# Side-chain swaps in a minibinder against Rex

The target is the bacterial redox-sensing transcriptional repressor Rex.

Target sequence: MQTISKRISIPTLRRLPSYYHILCQQSEIGIEYISSASMANLLGIDDTQVRKDIAITGYNGKPKVGFEIKDSKAHFEKFLGFNNKKRAFIIGAGNLGIALAKYQDFNKYGLEIVALFDNDPHKIGLKIGYKKVFSIFDLTNLEKEINAHMAILTVPAENAQDVADSIVNAGIKTIWNFAPINLRVPDDVLVWNQDLIASFVTLSLMLSSNKQELNKEVCTLI

Starting binder sequence: SNPRGEILFKTLKLLEDKDELREMKSGVLDFFKKSGVSDEVRSKFNIFMQAAINGEEFSSVEDVLKDGDDVRLFLWGLILYLLKKQ

Structure prediction before any mutation:
């Protein structure tokens, strides 16, 4: 990430991908121009917010016609870095790791899974598409060749810290952590913790027809 | 023990709309099939969801969830289904 985050608020950064998705959807049905008001209506947010957010990225629409979808879509792809593919390793070739390796939408957002790693001899050498499962002991050597931007950590909690140490020692500075523990890493390593249970509970509460009852029970469980 | 699996199971049992749970089960099974998730894991998911729909106790599905990796995959599929339904 360039120095953009120093001048752009986190809430704005989180909304930018939503604007990009609207542009993609409108492009698919053949729409050539869209107003900020139309984008705001589709997202259920204030038009002034949409205009401010887009202006911060340096994109200007045309008066009276709005944003040309092809042009603005390309602008957002460049601004968000989707054209500069980031390479990722998956550590842990269990069922979750394999499902993540096959997840097609990662490529849409500029993330390419290039290899998996595991210490189970029965998994080493397996192919997941054109991706291979390597021994965890090969991590440092393969990193020297690939220079991955991120490691996605899916191993069980009891192995997670040791694996995180191996990732750091290999020189990888970003960890997307699916293990249910907090990792101890140097200050220059970014860890993003994915709390799947909290995410599911939150989403199910939003969709439940008996939200009041579920909220009480969920609070008790948490 | 599998506390995350237990939390997931109890959360599902509290959802009153059993037809929505059945749709959720079917939608996630379709997603798993398209994503190349094995027949074995899809069968485990089906058993787990059906037990929750039927109001069974968590003890009836503990064997299904001995692999903690499966619980995280179940959560991943459920989250994606719910996000796409929005």
């Amino acid at each position: 990430m360039q120095t953009i985050s120093k001048r752009i608020s986190i809430p704005t950064l989180r909304r930018l991908p939503s604007y990009y998705h609207i542009l993609c959807q409108q492009s698919e049905i053949g729409i050539e121009y869209i107003s900020s008001a139309s984008m705001a209506n589709l997202l259920g947010i204030d038009d002034t917010q949409v205009r401010k957010d887009i202006a911060i990225t340096g994109y200007n629409g045309k008066p009276k016609v709005g944003f040309e979808i092809k042009d603005s879509k390309a602008h957002f792809e460049k601004f968000l870095g989707f054209n500069n593919k980031k390479r990722a390793f998956i550590i842990g070739a269990g069922n979750l790791g394999i499902a993540l390796a096959k997840y097609q939408d990662f490529n849409k957002y500029g993330l390419e899974i290039v290899a998996l790693f595991d210490n189970d001899p029965h998994k080493i050498g397996l192919k997941i598409g054109y991706k291979k499962v390597f021994s965890i002991f090969d991590l440092t050597n393969l990193e020297k060749e690939i220079n991955a931007h991120m490691a996605i950590l899916t191993v069980p909690a009891e192995n997670a810290q040791d694996v995180a140490d191996s990732i750091v020692n290999a020189g990888i500075k970003t960890i997307w952590n699916f293990a249910p523990i907090n990792l101890r890493v140097p200050d220059d390593v970014l860890v993003w913790n994915q709390d799947l249970i909290a995410s599911f509970v939150t989403l199910s509460l939003m969709l439940s027809s008996n939200k009041q009852e579920l909220n009480k029970e969920v609070c008790t469980l948490i | 023990s599998n506390p995350r699996g237990e939390i997931l199971f109890k959360t599902l049992k509290l959802l009153e709309d059993k037809d929505e749970l059945r749709e959720m089960k079917s939608g996630v099974l379709d997603f798993f099939k398209k994503s190349g998730v094995s027949d074995e894991v899809r069968s485990k998911f089906n058993i787990f969801m059906q037990a929750a729909i039927n109001g069974e106790e968590f003890s009836s599905v503990e064997d299904v969830l001995k692999d903690g990796d499966d619980v995280r995959l179940f959560l991943w599929g459920l989250i994606l289904y719910l996000l796409k339904k929005q």

All structures and outcomes here are computed predictions, not laboratory measurements.

## The binder's fifth helix

The first mutant puts arginine in place of the binder's Leu73 and is predicted to weaken binding. In the starting design, our template until a mutant outranks it, this leucine rests against target Asn95. The mutant cannot be placed reliably on Rex, so a poor fit for the long, charged side chain is only an inference.

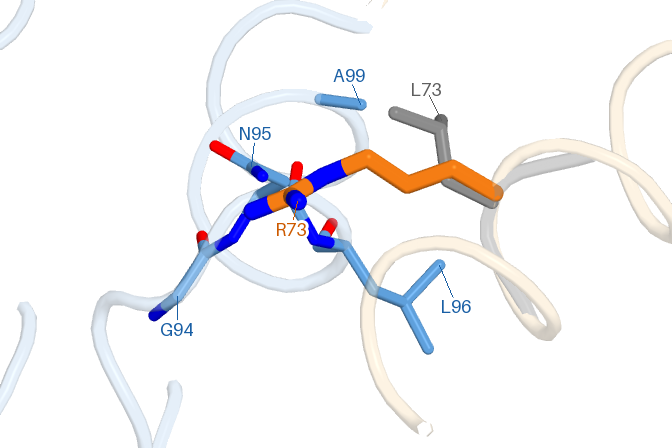
Arginine (orange) in place of Leu73 (gray), overlaid on the template's pose, with target Gly94, Asn95, Leu96 and Ala99 in blue. These views use one predicted model apiece and draw its polar contacts as dashes; the text follows the consensus of the predictions, so the two can differ.

Tyrosine in place of Leu78 comes out behind in the prediction. The leucine makes a nonpolar contact with target Phe200. A bulkier ring with a hydroxyl may fit badly there, but the mutant's position is too uncertain to tell.

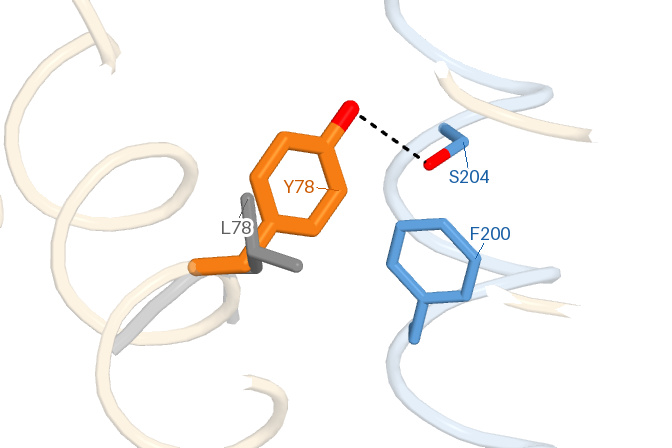
Tyrosine in place of Leu78, near target Phe200 and Ser204.

Tyrosine in place of Leu73 is expected to hurt. Again no trustworthy arrangement emerges. Together with the arginine result, this suggests that the spot beside target Asn95 prefers a moderate aliphatic side chain to a larger, more polar one.

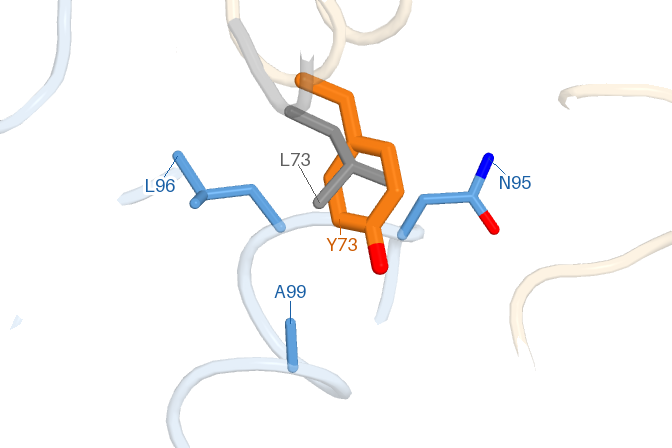
Tyrosine in place of Leu73, near target Asn95, Leu96 and Ala99.

## The binder loop near target Ser204

With phenylalanine in place of Leu15, the mutant comes out ahead in the prediction and becomes the template. The leucine only grazes target Ser208 and Leu214, whereas the ring lies against target Ser204. Binder Thr11 also gains contact with target Val201. The broad aromatic face probably covers surface that leucine leaves unused.

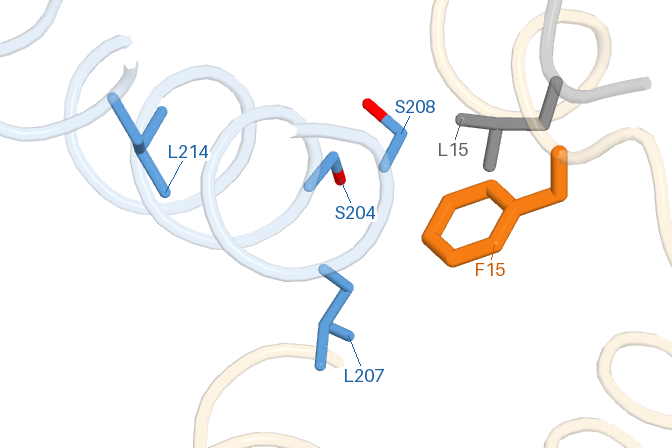
Phenylalanine in place of Leu15, near target Ser204, Leu207, Ser208 and Leu214.

Asparagine in place of Phe15 is predicted to diminish binding. The contact with target Ser204 disappears, and nothing lasting replaces it. A small polar side chain seems unable to bridge the gap, so phenylalanine stays.

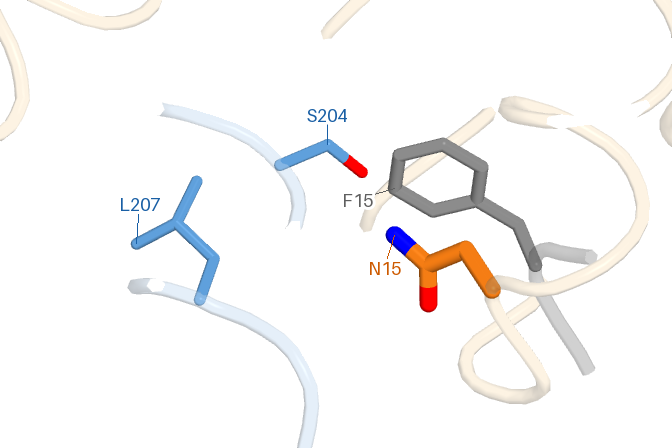
Asparagine in place of Phe15, near target Ser204 and Leu207.

## Helix 5 along target Asn95, Leu96 and Tyr103

The mutant with lysine in place of Arg72 is inferior by the score. Both side chains lie against target Leu96 and Leu196, but arginine hydrogen-bonds to the target backbone at Thr154, Val155 and Phe178, while lysine keeps only the bond to Thr154. Binder Asp69 gains a hydrogen bond to target Asn95. Since the charge is unchanged, arginine's wide fan of hydrogen-bond donors is probably what matters.

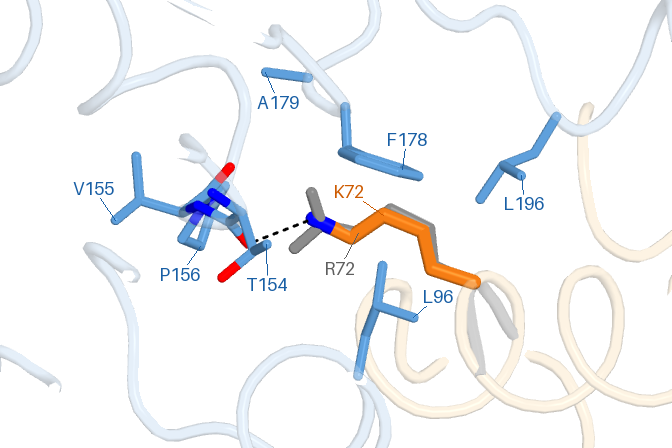
Lysine in place of Arg72, near target Leu96, Thr154, Val155, Phe178 and Leu196.

Valine in place of Asp69 is predicted to weaken binding. The aspartate sits against target Gly94 and Asn95 and hydrogen-bonds to the backbone of Asn95 and Leu96. Valine's side chain cannot form such bonds and makes no stable contact. Although binder Leu14 picks up target Leu214, binder Asp70 loses its bond to target Asn95, and binder Thr11 leaves target Val201.

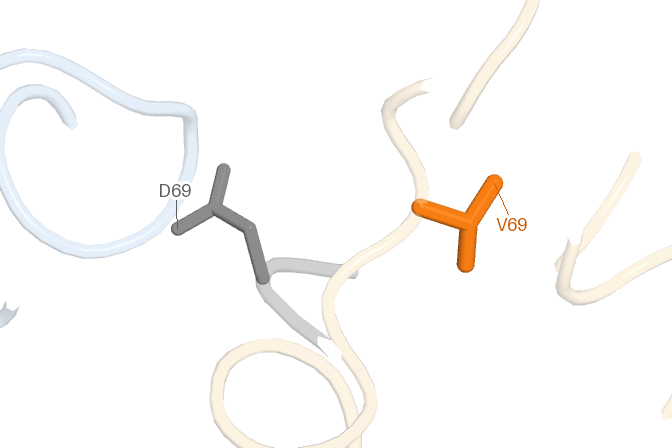
Valine in place of Asp69, with the template overlaid on the mutant's pose and no target residue close enough to draw.

Putting valine in place of Leu80 is expected to hurt. Either residue touches target Tyr103, and the only contact lost is between binder Asp69 and target Gly94. The contacts explain little here, though valine's shorter reach or lower helix propensity may contribute.

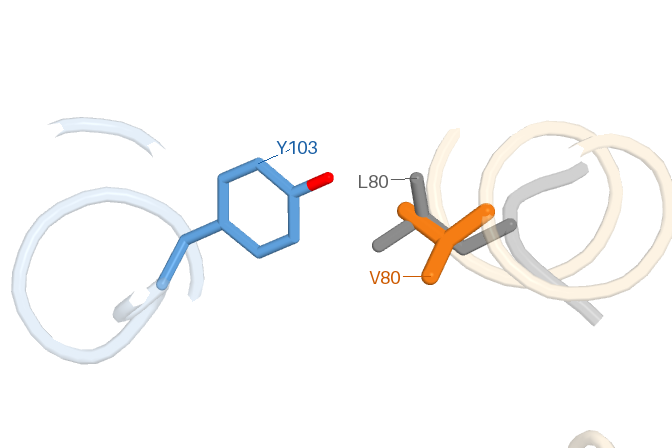
Valine in place of Leu80, beside target Tyr103.

Histidine in place of Asp70 comes out far behind in the prediction. The aspartate hydrogen-bonds to target Asn95, a role that a bulkier, mostly neutral ring may fill poorly. Without a dependable model of the mutant complex, that explanation remains tentative.

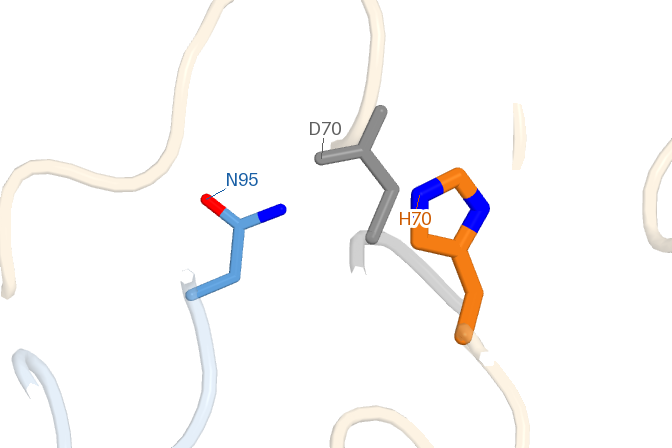
Histidine in place of Asp70, beside target Asn95.

## The binder's second helix and target Lys102

Leucine in place of Ser35 is predicted to boost binding greatly, and it joins Phe15 in the template. Serine scarcely reaches target Lys102, while leucine nestles against it and adds a backbone hydrogen bond. Lysine's long hydrocarbon stem is a plausible partner for a nonpolar side chain. Elsewhere, binder Arg4, Lys10 and Phe31 gain contacts with target Ile197, Leu221 and Tyr103, respectively.

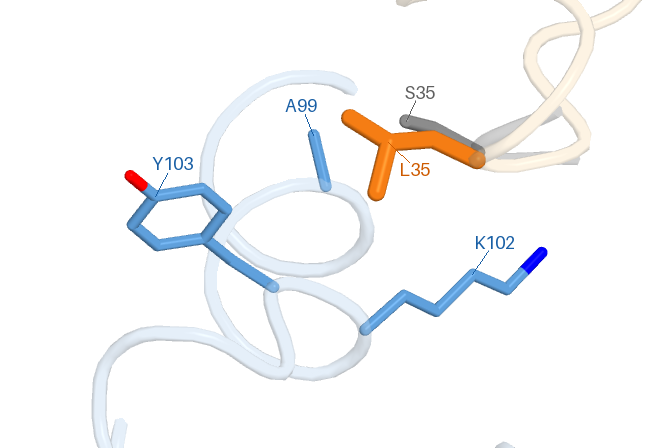
Leucine in place of Ser35, near target Ala99, Lys102 and Tyr103.

By the score, tyrosine in place of Leu35 is far inferior. The ring touches target Lys102 and Tyr103, but the backbone hydrogen bond is lost, as is binder Thr11's contact with target Val201. Tyrosine may be too large to let the binder settle closely, and leucine is kept.

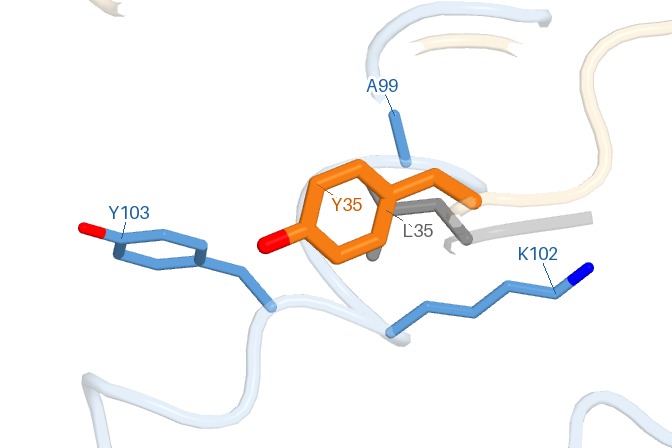
Tyrosine in place of Leu35, near target Ala99, Lys102 and Tyr103.

## Helix 5 against target Leu196 and Ile197

Alanine in place of Leu75 is predicted to strengthen binding, and the swap enters the template. Leucine touches target Leu196, Ile197 and Phe200, whereas alanine reaches only Leu196. Around it, binder Arg4 gains a salt bridge to target Asp195, and binder Val71 and Trp76 meet target Ile197 and Leu196, respectively. In exchange, binder Lys10, Arg72 and Trp76 lose their respective contacts with target Leu221, Leu196 and Leu96. The small, helix-friendly residue may let its neighbors seat better.

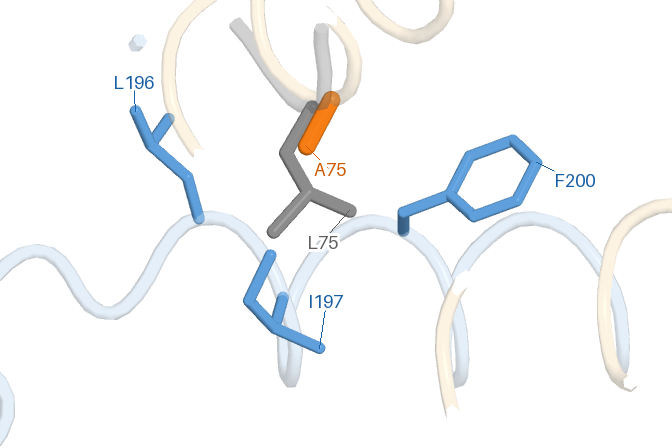
Alanine in place of Leu75, near target Leu196, Ile197 and Phe200.

Valine in place of Ala75 is expected to hurt badly. It regains target Ile197 and Phe200, while binder Arg72 meets target Leu196 and binder Leu73 and Trp76 meet target Leu96. Binder Val71, however, loses target Ile197. The pattern resembles leucine's, so added contact is no guarantee of a better design. Valine's branching close to the backbone may also crowd or strain the helix.

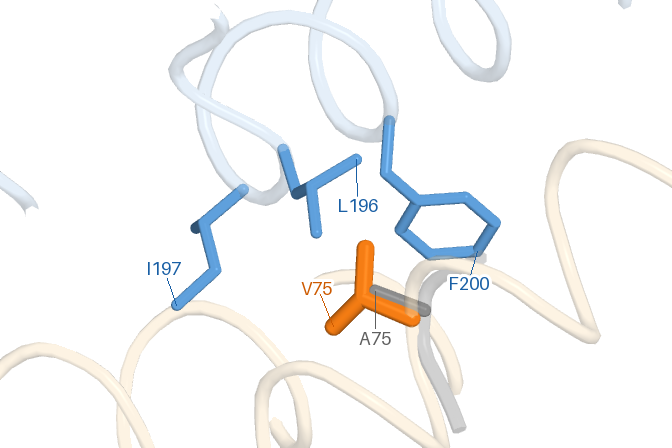
Valine in place of Ala75, near target Leu196, Ile197 and Phe200.

With tryptophan in place of Val71, the mutant comes out behind in the prediction. The ring keeps target Ile197 and adds Pro180, but binder Arg4 loses its salt bridge. Binder Asp69 also gives up its contact with target Gly94 and its bond to the backbone of target Asn95. The extra bulk seems to unsettle useful polar contacts.

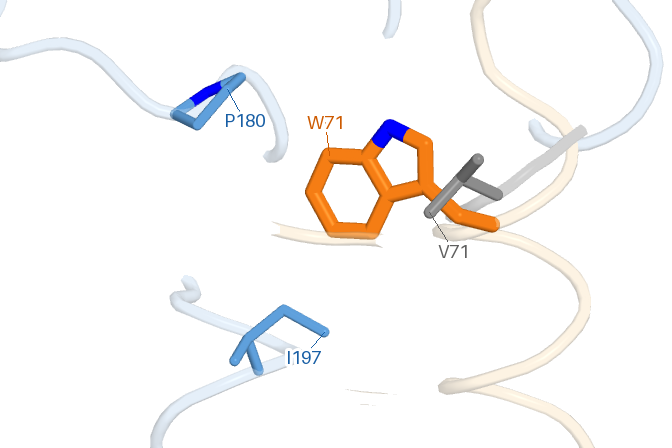
Tryptophan in place of Val71, near target Pro180 and Ile197.

## The polar patch at target Asn95

Arginine in place of Asp70 is predicted to diminish binding. The hydrogen bond from this position to target Asn95 vanishes, and arginine finds no regular partner. Binder Asp69 gains a bond to that asparagine and binder Trp76 touches target Leu96, apparently without compensating. Like the histidine result, this points to a preference for a short, acidic side chain.

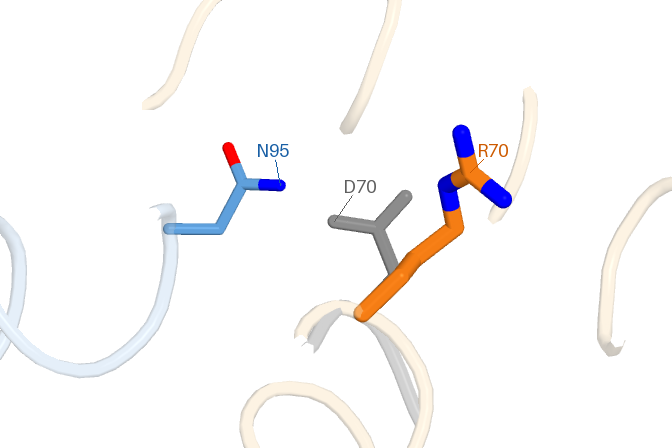
Arginine in place of Asp70, beside target Asn95.

Histidine in place of Asp69 is inferior by the score. It still touches target Gly94, Asn95 and Leu96 and adds Thr154, but of the bonds to the target backbone, only that to Leu96 survives. Binder Leu35, Val41 and Leu73 gain contacts with target Ala99, Asn95 and Leu96, respectively. As with valine, the likely cost is losing a carboxylate well suited to backbone NH groups.

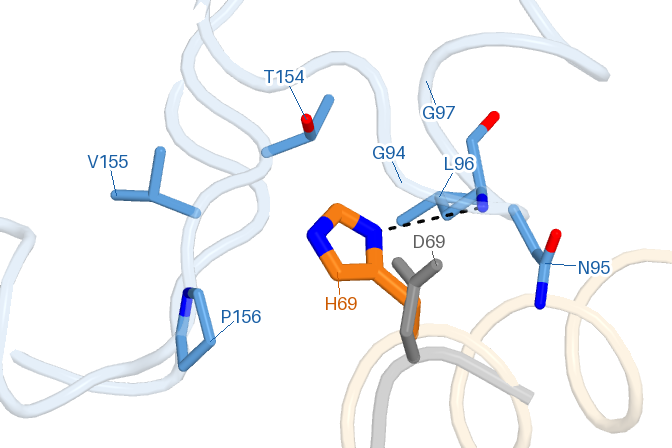
Histidine in place of Asp69, near target Gly94, Asn95, Leu96 and Thr154.

## The whole interface

The best design carries phenylalanine in place of Leu15, leucine in place of Ser35 and alanine in place of Leu75. It comes out far ahead of the start in the prediction, with a confidently modelled interface.

Final binder sequence: SNPRGEILFKTLKLFEDKDELREMKSGVLDFFKKLGVSDEVRSKFNIFMQAAINGEEFSSVEDVLKDGDDVRLFAWGLILYLLKKQ

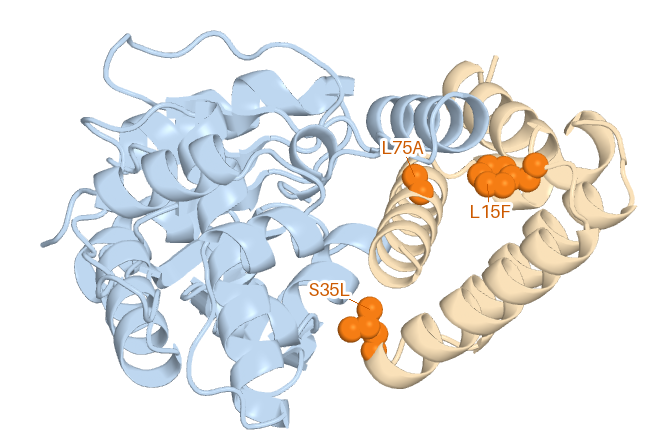
The final complex, with the target pale blue, the binder pale orange and side chains that differ from the start as orange spheres.

The predictions favor a binder whose fifth helix combines precise polar contacts with nonpolar packing. Binder Asp69 and Asp70 supply short hydrogen-bond acceptors around target Asn95, and binder Arg72 donates to the target backbone. Leucine is preferred over the alternatives tried at binder positions 73, 78 and 80. Binder Trp76, Ile79, Leu82 and Leu83, which are never swapped, cover a hydrophobic surface that includes target Tyr103, Leu196, Phe200 and Leu203.

The predictions also favor an aromatic ring at binder position 15, a medium nonpolar side chain at 35, a compact one at 71 and a very small one at 75. They argue against large rings at 35, 71, 73 and 78, against valine at 75 or 80, and against trading the hydrogen bonds of 69, 70 and 72 for extra packing or charge alone.